The target is a cyanophycin synthetase family protein from Slackia sp.

Target sequence: MTVRPDRIVADIRVADEACVLTSEDMIDKALSRYPHLLDHACVNDRGETFGAVASRTSVAHLVEHMTIEGQARLSSGAKRLFVGKTSWTNRAKLLARVEISYEDDLVALSSLRAAVLFADYLLREREEENSSRR

Starting minibinder: GPPDEYYSVYWPKDKKERSRAFLRERGKDIPEIRRELLRFIVENPGLDFDEILASFQEYLDENY

Backbone model:
Amino acid sequence: MTVRPDRIVADIRVADEACVLTSEDMIDKALSRYPHLLDHACVNDRGETFGAVASRTSVAHLVEHMTIEGQARLSSGAKRLFVGKTSWTNRAKLLARVEISYEDDLVALSSLRAAVLFADYLLREREEENSSRR
Amino acid sequence: GPPDEYYSVYWPKDKKERSRAFLRERGKDIPEIRRELLRFIVENPGLDFDEILASFQEYLDENY
């Protein structure tokens, strides 16, 4: 993880192909902690908000939006914009990059860590639920 | 498949409303231009909101 003057840049390795995409159930659970996710403005192929793709988008993209909202709730500025970008740097190796603007770099790093841990928890829970159906 | 990149903006409600009014006043409140504005915001983090709109106005004048 790298801190640049205006952005935090994190490389996120997805464990396997089963962990690449979100699901409706994951997002329903994510909304309990990040209630505004679906309303975030987002340039995507389905619409103008994260909500348009949330149930089937990359997990790194979900981490980006959770980090943005995590910062927004902890930051003082009512007029503050937070921006982010998510991309694959190497899709074959399941390596994604998340870039997130910050007001306070420690808040941003804490928010990113919380988002990564929560996403990992949601993925593990989904895998356990899928296995129990067998 | 899914796009290679996503661009995200968390905005206060007043800035969201101002951006839509800005585009509407110019007859440009359409999905493609709204997406261009979001990308512009993400790619210009050093500009405050008034500077963003002023610079985007210049972009619109040059391209539309």

All structures and binding effects here are computed rather than measured, so they may be mistaken.

## Trial 1: Position 12

What happens when P12→L replaces a proline in a binder loop? The mutation is predicted to be deleterious. P12 rests against the target's K79, R80 and L81, and with leucine the binder can no longer be placed reliably. Proline's rigid ring may hold the loop in a shape that suits this surface. The starting design remains the current lead.

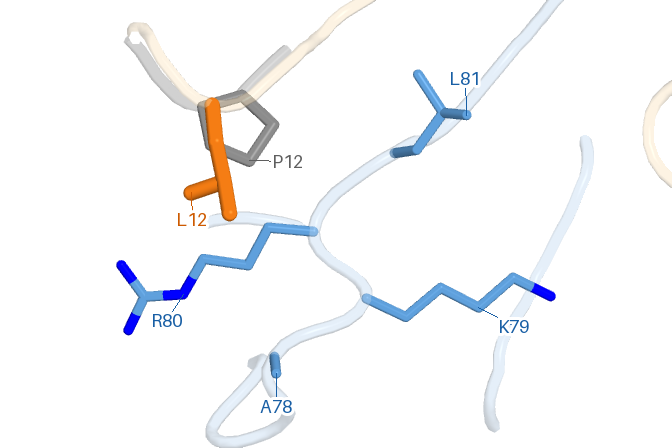
P12→L beside target K79, R80 and L81, with the old side chain in gray, the new one in orange and target residues in blue. Throughout, dashed lines are the polar contacts of just the one model drawn; some don't hold up in repeat predictions, and the text doesn't count them.

## Trial 2: Positions 7 and 8

How do Y7→E and S8→P fare in the binder's strand? Together they rank far lower, and both are dropped. Binder Y7 and S8 make backbone hydrogen bonds to target V43 and G84, respectively, while the variant has no dependable bound structure. Proline lacks the backbone NH used in strand pairing, which makes it a plausible culprit, but the loss of tyrosine could matter too.

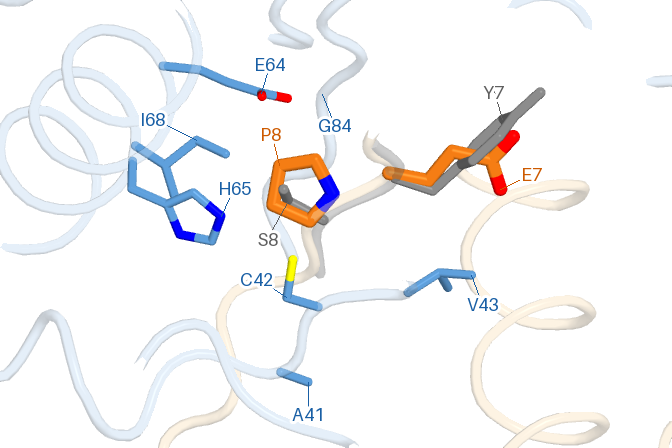
Y7→E and S8→P near target V43, E64, H65 and G84.

## Trial 3: Positions 4 and 43

What about D4→Q, in the loop before the strand, with E43→D in the second helix? The pair is predicted to be beneficial and becomes the current lead. Binder Q4 keeps the backbone hydrogen bond that aspartate makes to target W88, and position 43 has no consistent contact with either side chain. The contacts do not explain the gain, and neither mutation can claim it alone.

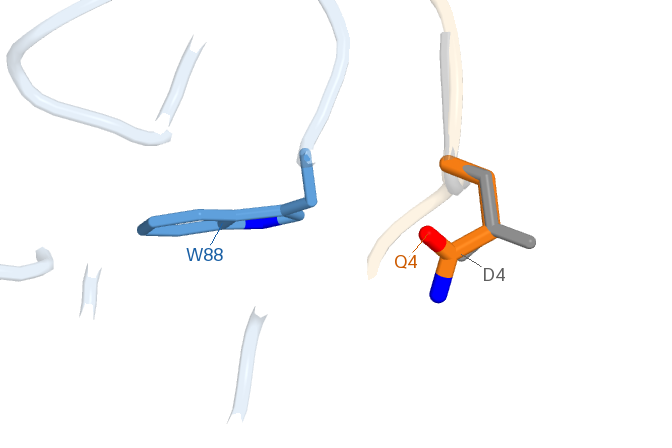
D4→Q next to target W88.

## Trial 4: Positions 3 and 4

Does making that loop more acidic, with P3→D and Q4→D, change anything? The result is predicted to be neutral, so the current lead stays. Binder position 3 trades its contact with target D45 for a salt bridge to target R91, while the aspartate at position 4 sits near the like charge of D45. The binder's G1 and P2 also pick up hydrogen bonds through their backbones. The new attractions and the repulsion may roughly cancel.

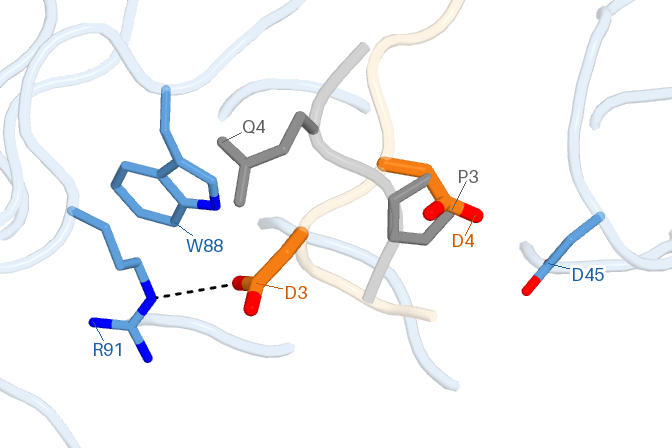
P3→D and Q4→D with target D45, W88 and R91.

## Trial 5: Position 10

What does Y10→R do at the end of the binder's strand? The modelled interaction gets stronger, and this variant becomes the current lead. Like tyrosine, arginine lies against target H40, I68 and A72 and pairs with the backbone of F82. It gives up the packing against F82 but adds a salt bridge to target E69. Arginine probably suits the site because its long stem covers nonpolar surface while its tip reaches polar partners.

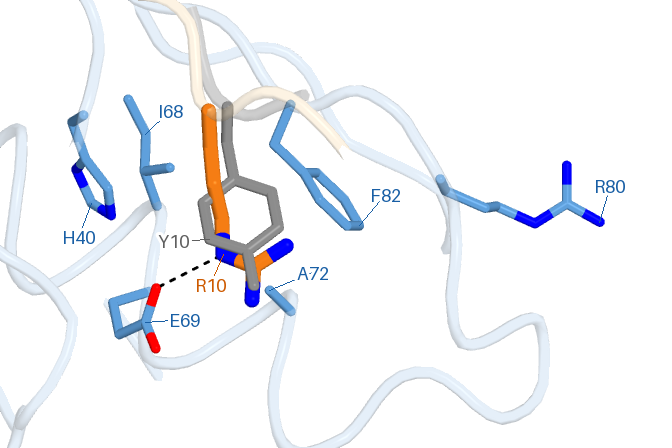
Y10→R among target H40, I68, E69, A72 and F82.

## Trial 6: Position 7

What follows from trimming a strand side chain with Y7→A? The design ranks far lower, so tyrosine stays. Alanine retains the backbone hydrogen bond and packing with target V43 but cannot reach target K85. Binder S8 also loses its packing against target H65, and new contacts from binder W11, K15 and V42 do not compensate. This suggests that position 7 needs a substantial side chain as well as a paired backbone.

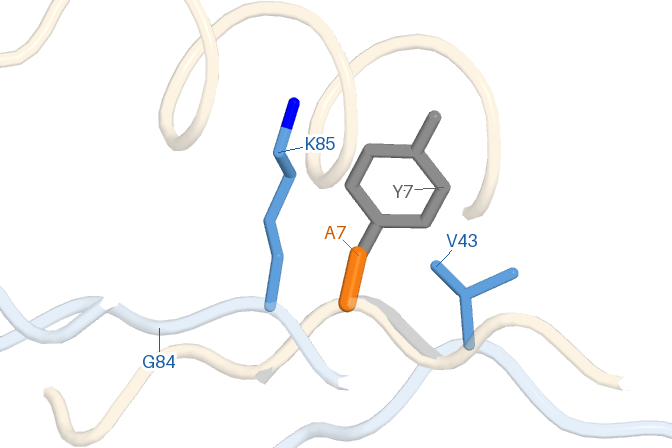
Y7→A beside target V43, G84 and K85.

## Trial 7: Positions 10 and 38

How does the binder respond to R10→Q in the strand and L38→F in the second helix? The combination is predicted to be very damaging and is discarded. No trustworthy complex emerges, leaving only the old contacts as clues. Glutamine cannot form arginine's salt bridge with target E69, and phenylalanine may be too bulky where leucine meets target A41 and V43. Either or both could be responsible.

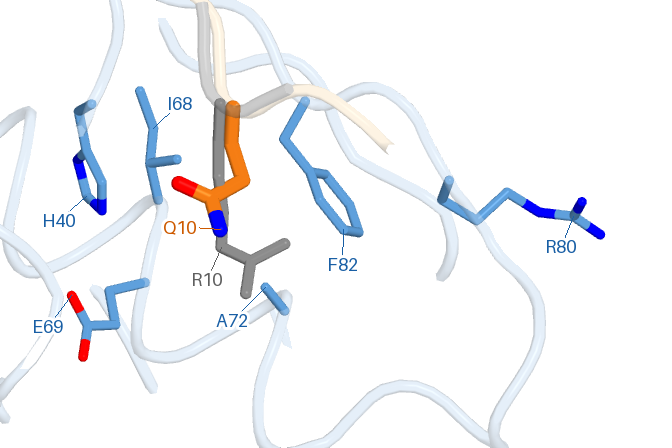
R10→Q with target H40, I68, E69 and A72.

## Trial 8: Position 8

What does a longer polar side chain, S8→Q, do in the middle of the strand? The modelled interaction gets much weaker, and serine is retained. Serine hydrogen-bonds to target E64 and H65. Glutamine still touches them and keeps the backbone pairing with target G84, but its hydrogen bonds go instead to target H61 and the backbone of K85. Although it reaches more residues, the site seems to prefer serine's small, well-placed hydroxyl.

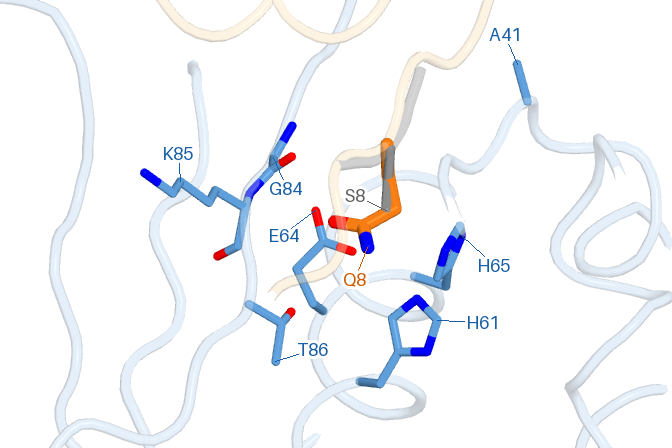
S8→Q among target H61, E64, H65, G84 and K85.

## Trial 9: Positions 5 and 6

What if E5→K and Y6→R put positive charge at the start of the strand? The variant ranks far below the current lead and is set aside. Binder E5 forms a salt bridge with target K85, while Y6 nestles against target N44 and H61 and hydrogen-bonds to T57. The variant's placement is uncertain. Lysine could repel K85 and arginine could fit the tyrosine site poorly, but this trial cannot separate those effects.

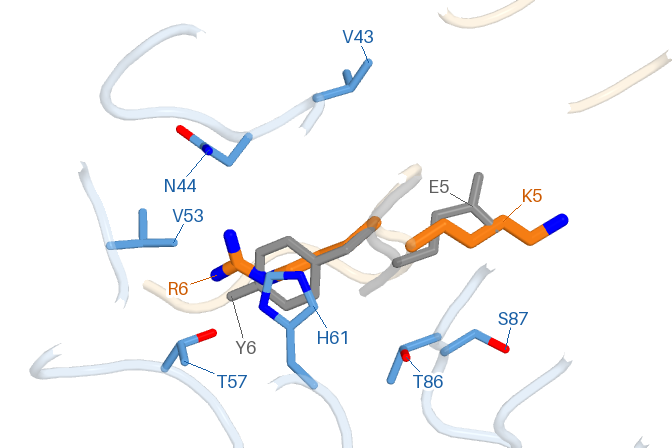
E5→K and Y6→R near target N44, T57, H61 and S87.

## Trial 10: Position 41

Does shortening a side chain in the second helix with I41→V matter? It is predicted to be tolerated, with no clear gain, so the current lead keeps isoleucine. Both side chains only graze target L81 and V83. With so little contact, removing a carbon probably leaves the interface much as it is.

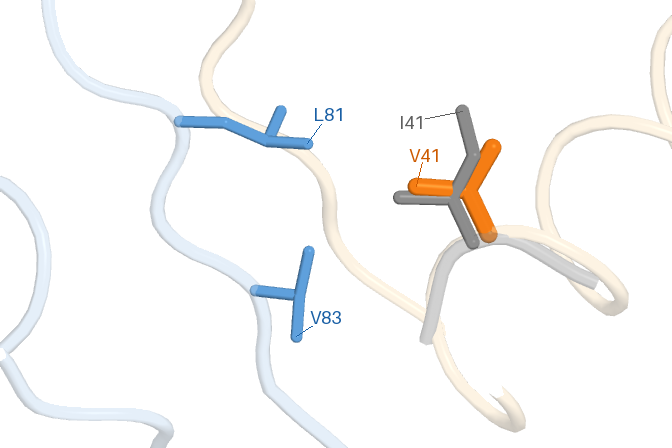
I41→V near target L81 and V83.

## Trial 11: Position 3

How does P3→K fare in the binder's opening loop? It is predicted to be strongly deleterious and is not kept. Proline leans on target D45, and although lysine might be expected to attract that acid, the variant settles into no convincing bound arrangement. Losing proline is an incomplete explanation, since aspartate is tolerated here alongside Q4→D. Positive charge may be unwelcome, but the contacts leave the cause open.

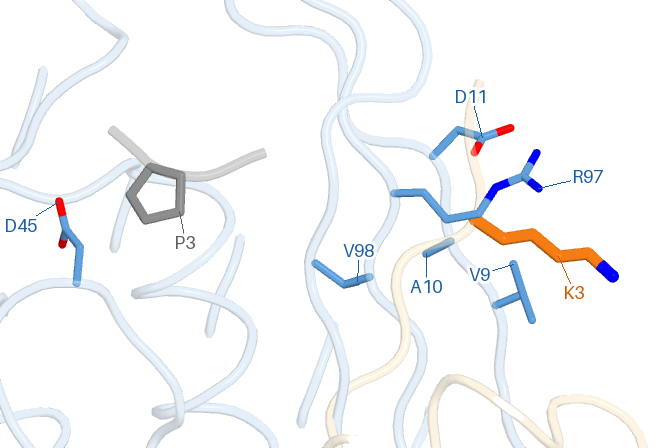
P3→K, with the variant laid onto the earlier design's pose, near target D11, D45 and R97.

## Trial 12: Positions 4 and 7

What comes of pairing Q4→D in the loop with Y7→H in the strand? The design ranks about level with the current lead, which stays in place. Histidine preserves tyrosine's contacts with target V43 and K85, consistent with a need for reach at position 7. Aspartate loses glutamine's hydrogen bonding and packing with target W88, while binder D43 gains a salt bridge to target K85. These shifts may offset one another.

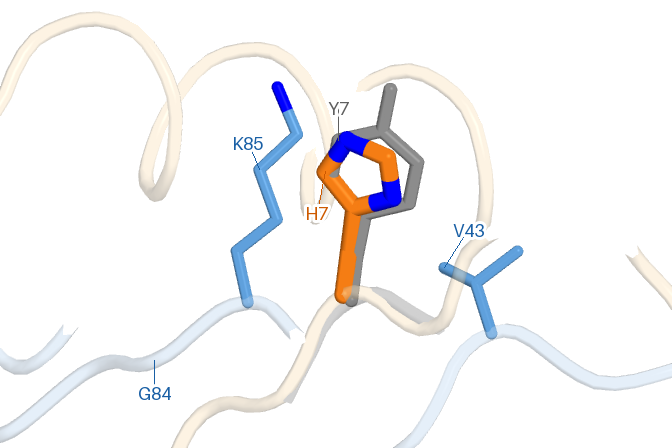
Y7→H beside target V43, G84 and K85.

## Trial 13: Positions 8 and 10

What happens when S8→A and R10→L make the strand more hydrophobic? The modelled interaction gets weaker, and neither mutation is carried forward. Backbone pairing with target G84 and F82 survives, but alanine has no hydroxyl to offer target E64 and H65. Leucine still meets target I68 and A72 while losing H40 and the E69 salt bridge, and binder P12 slips off target L81. Lost polar contacts at either position could account for the decline.

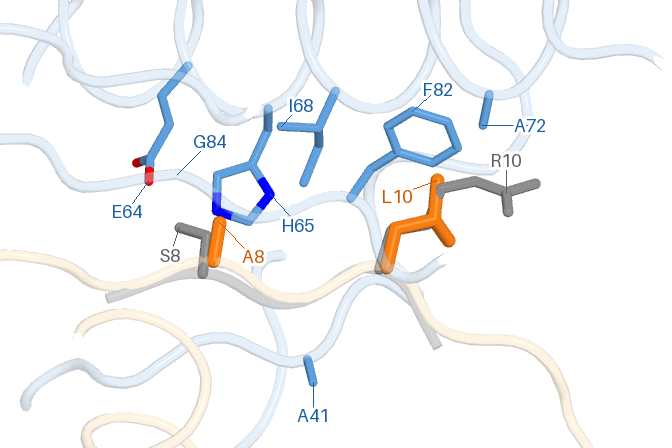
S8→A and R10→L with target E64, H65, I68 and A72.

## Trial 14: Position 6

What does Y6→R do by itself? It is predicted to be highly damaging, so the strand keeps its tyrosine. The mutation removes the ring that lies against target N44 and H61 and the hydroxyl that bonds to T57, and no reliable complex results. It is therefore enough to cause a large drop without E5→K, perhaps because a flexible, charged chain cannot reproduce tyrosine's fit.

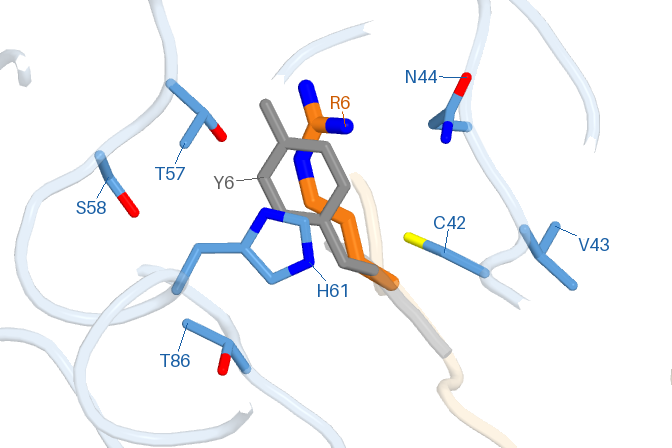
Y6→R among target N44, T57, H61 and T86.

## Trial 15: Position 34

How does R34→F play out in the second helix? The variant ranks much lower, and arginine stays. Binder R34 forms a salt bridge with target E48, which an uncharged aromatic ring cannot replace. The variant's position on the target is unresolved, but the result suggests that this charge pair helps anchor the helix.

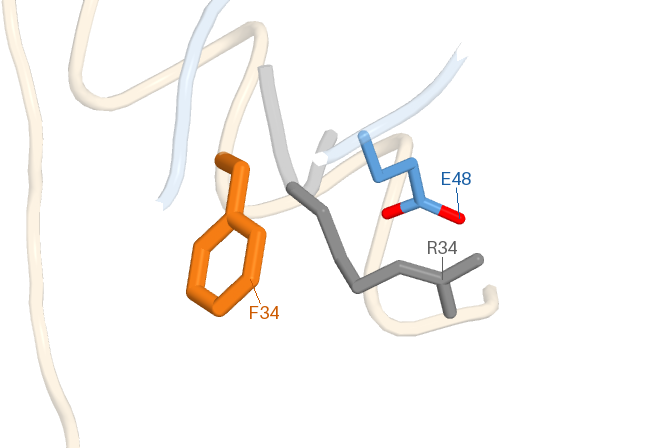
R34→F, with the variant laid onto the earlier design's pose, beside target E48.

## Trial 16: Positions 6 and 42

What about leucine in both the strand and the second helix, through Y6→L and V42→L? The modelled interaction becomes far weaker, leaving the current lead unchanged. There is no well-defined complex to inspect. At position 6, leucine cannot supply tyrosine's hydrogen bond to target T57, and at position 42 it adds bulk where valine meets target V83. The result fits a preference for tyrosine at position 6, though the helix mutation may contribute.

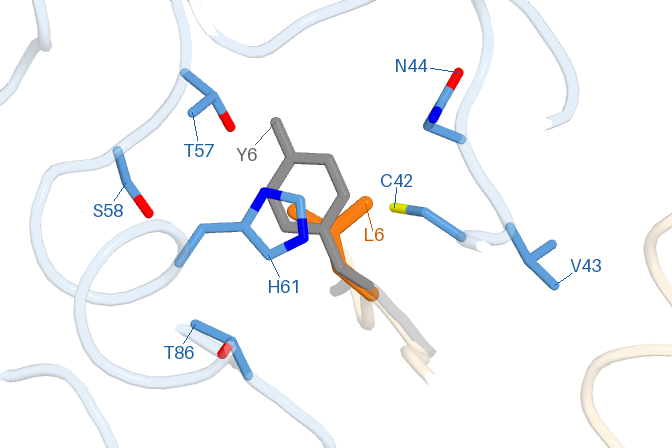
Y6→L with target N44, T57, H61 and T86.

## Trial 17: Positions 5 and 15

What is the effect of removing charges with E5→S in the strand and K15→L in the first helix? The pair is predicted to be severely deleterious and is dropped. Binder E5 pairs with target K85 and rests against S87, whereas binder K15 only brushes target K79. The lost salt bridge is the more obvious suspect, but with both mutations present and no dependable bound structure, that remains an inference.

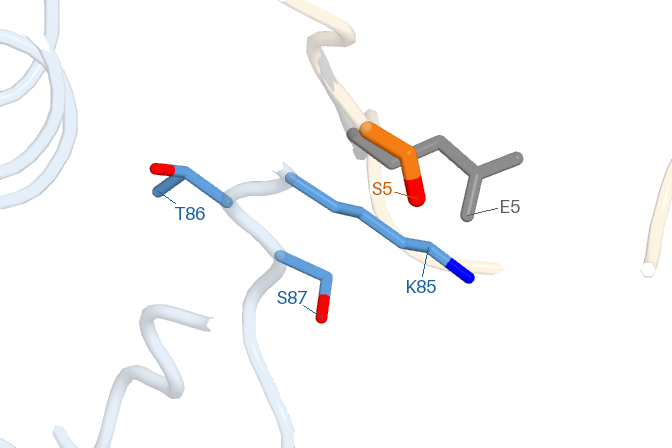
E5→S near target K85, T86 and S87.

## Trial 18: Positions 7 and 47

Where do Y7→R in the strand and L47→D in the loop after the second helix leave the design? They are predicted to be advantageous, and the variant becomes the current lead. The new arginine keeps the backbone bond to target V43 and lies along V43 and K85, despite sharing the lysine's positive charge. Binder position 47 makes no lasting target contact before or after.

Meanwhile, binder V9 loses contact with target V83, and binder R10 loses its salt bridge to target E69, so that bridge appears dispensable here. The contacts do not account for the improvement, which cannot be assigned to either mutation alone.

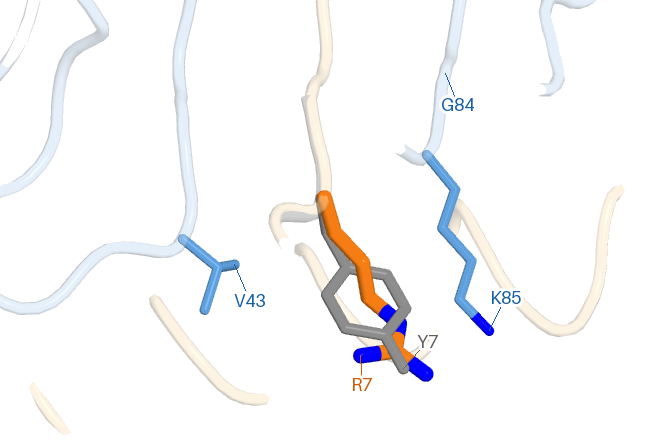
Y7→R beside target V43, G84 and K85.

## Trial 19: Positions 7 and 8

How do the neighboring strand mutations R7→H and S8→N compare with the current lead? They rank lower and are not adopted. Histidine keeps the contacts with target V43 and K85 without the charge conflict. Asparagine retains hydrogen bonds to target E64 and H65 and adds bonding to H61, while binder R10 and D43 gain salt bridges to target E69 and K85, respectively. These apparently helpful contacts do not explain the decline. Position 8 may again dislike extra bulk, or arginine may be missed at position 7.

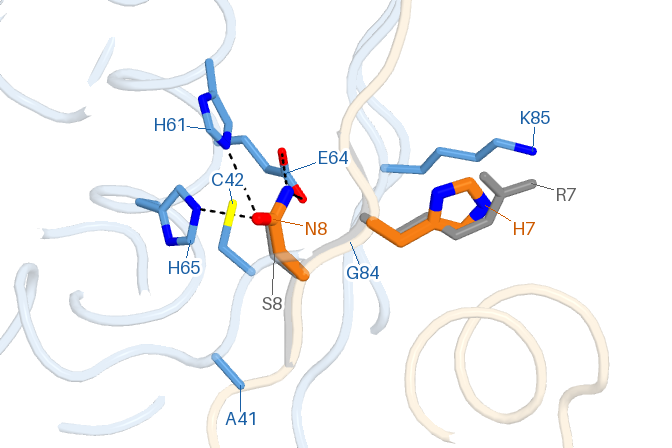
R7→H and S8→N near target H61, E64, H65 and K85.

## What this target wants

The best design overall comes from trial 18 and ranks far above the start, with a confidently predicted interface. It carries D4→Q, Y7→R, Y10→R, E43→D and L47→D.

Final sequence: GPPQEYRSVRWPKDKKERSRAFLRERGKDIPEIRRELLRFIVDNPGDDFDEILASFQEYLDENY

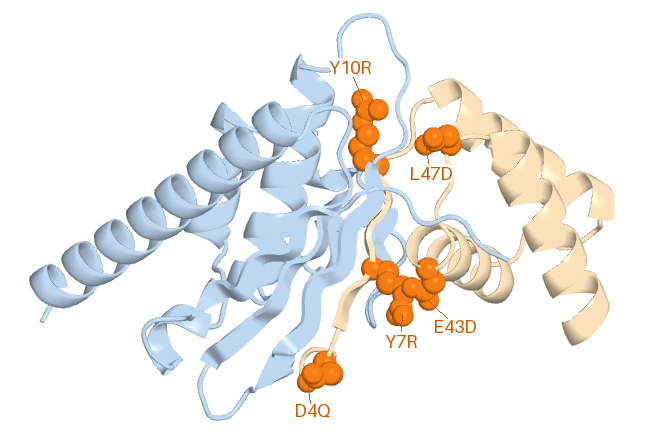
The whole final complex, with the target in pale blue, the binder in pale orange and side chains that differ from the start as orange spheres.

The predictions favor a binder strand, spanning positions 5 to 10, whose backbone pairs with target A41 and V43 on one side and F82, G84 and T86 on the other. Along it, they favor glutamate at position 5 facing target K85, tyrosine at 6 for target N44, T57 and H61, and a small serine at 8 for target E64 and H65. Position 7 appears to need enough length to reach target K85, as tyrosine, histidine and arginine all do. At position 10, arginine fares best, covering target H40, I68 and A72 and, in the final design, hydrogen-bonding to the backbone of target R80.

Around the strand, the preferred designs keep binder P12 against the target's K79 to L81 loop and binder R34 opposite target E48. They also retain binder L38 and V42 on nonpolar target surface, although neither is tested alone.

The predictions argue against lysine at binder position 3, arginine at 6, alanine at 7, glutamine at 8, leucine at 12 and phenylalanine at 34. Proline within the strand and loss of the acid at position 5 also look risky, on the evidence of paired mutations. Extra contacts alone are a poor guide: the favored designs preserve the backbone pairing and match each side chain's size and chemistry to its site.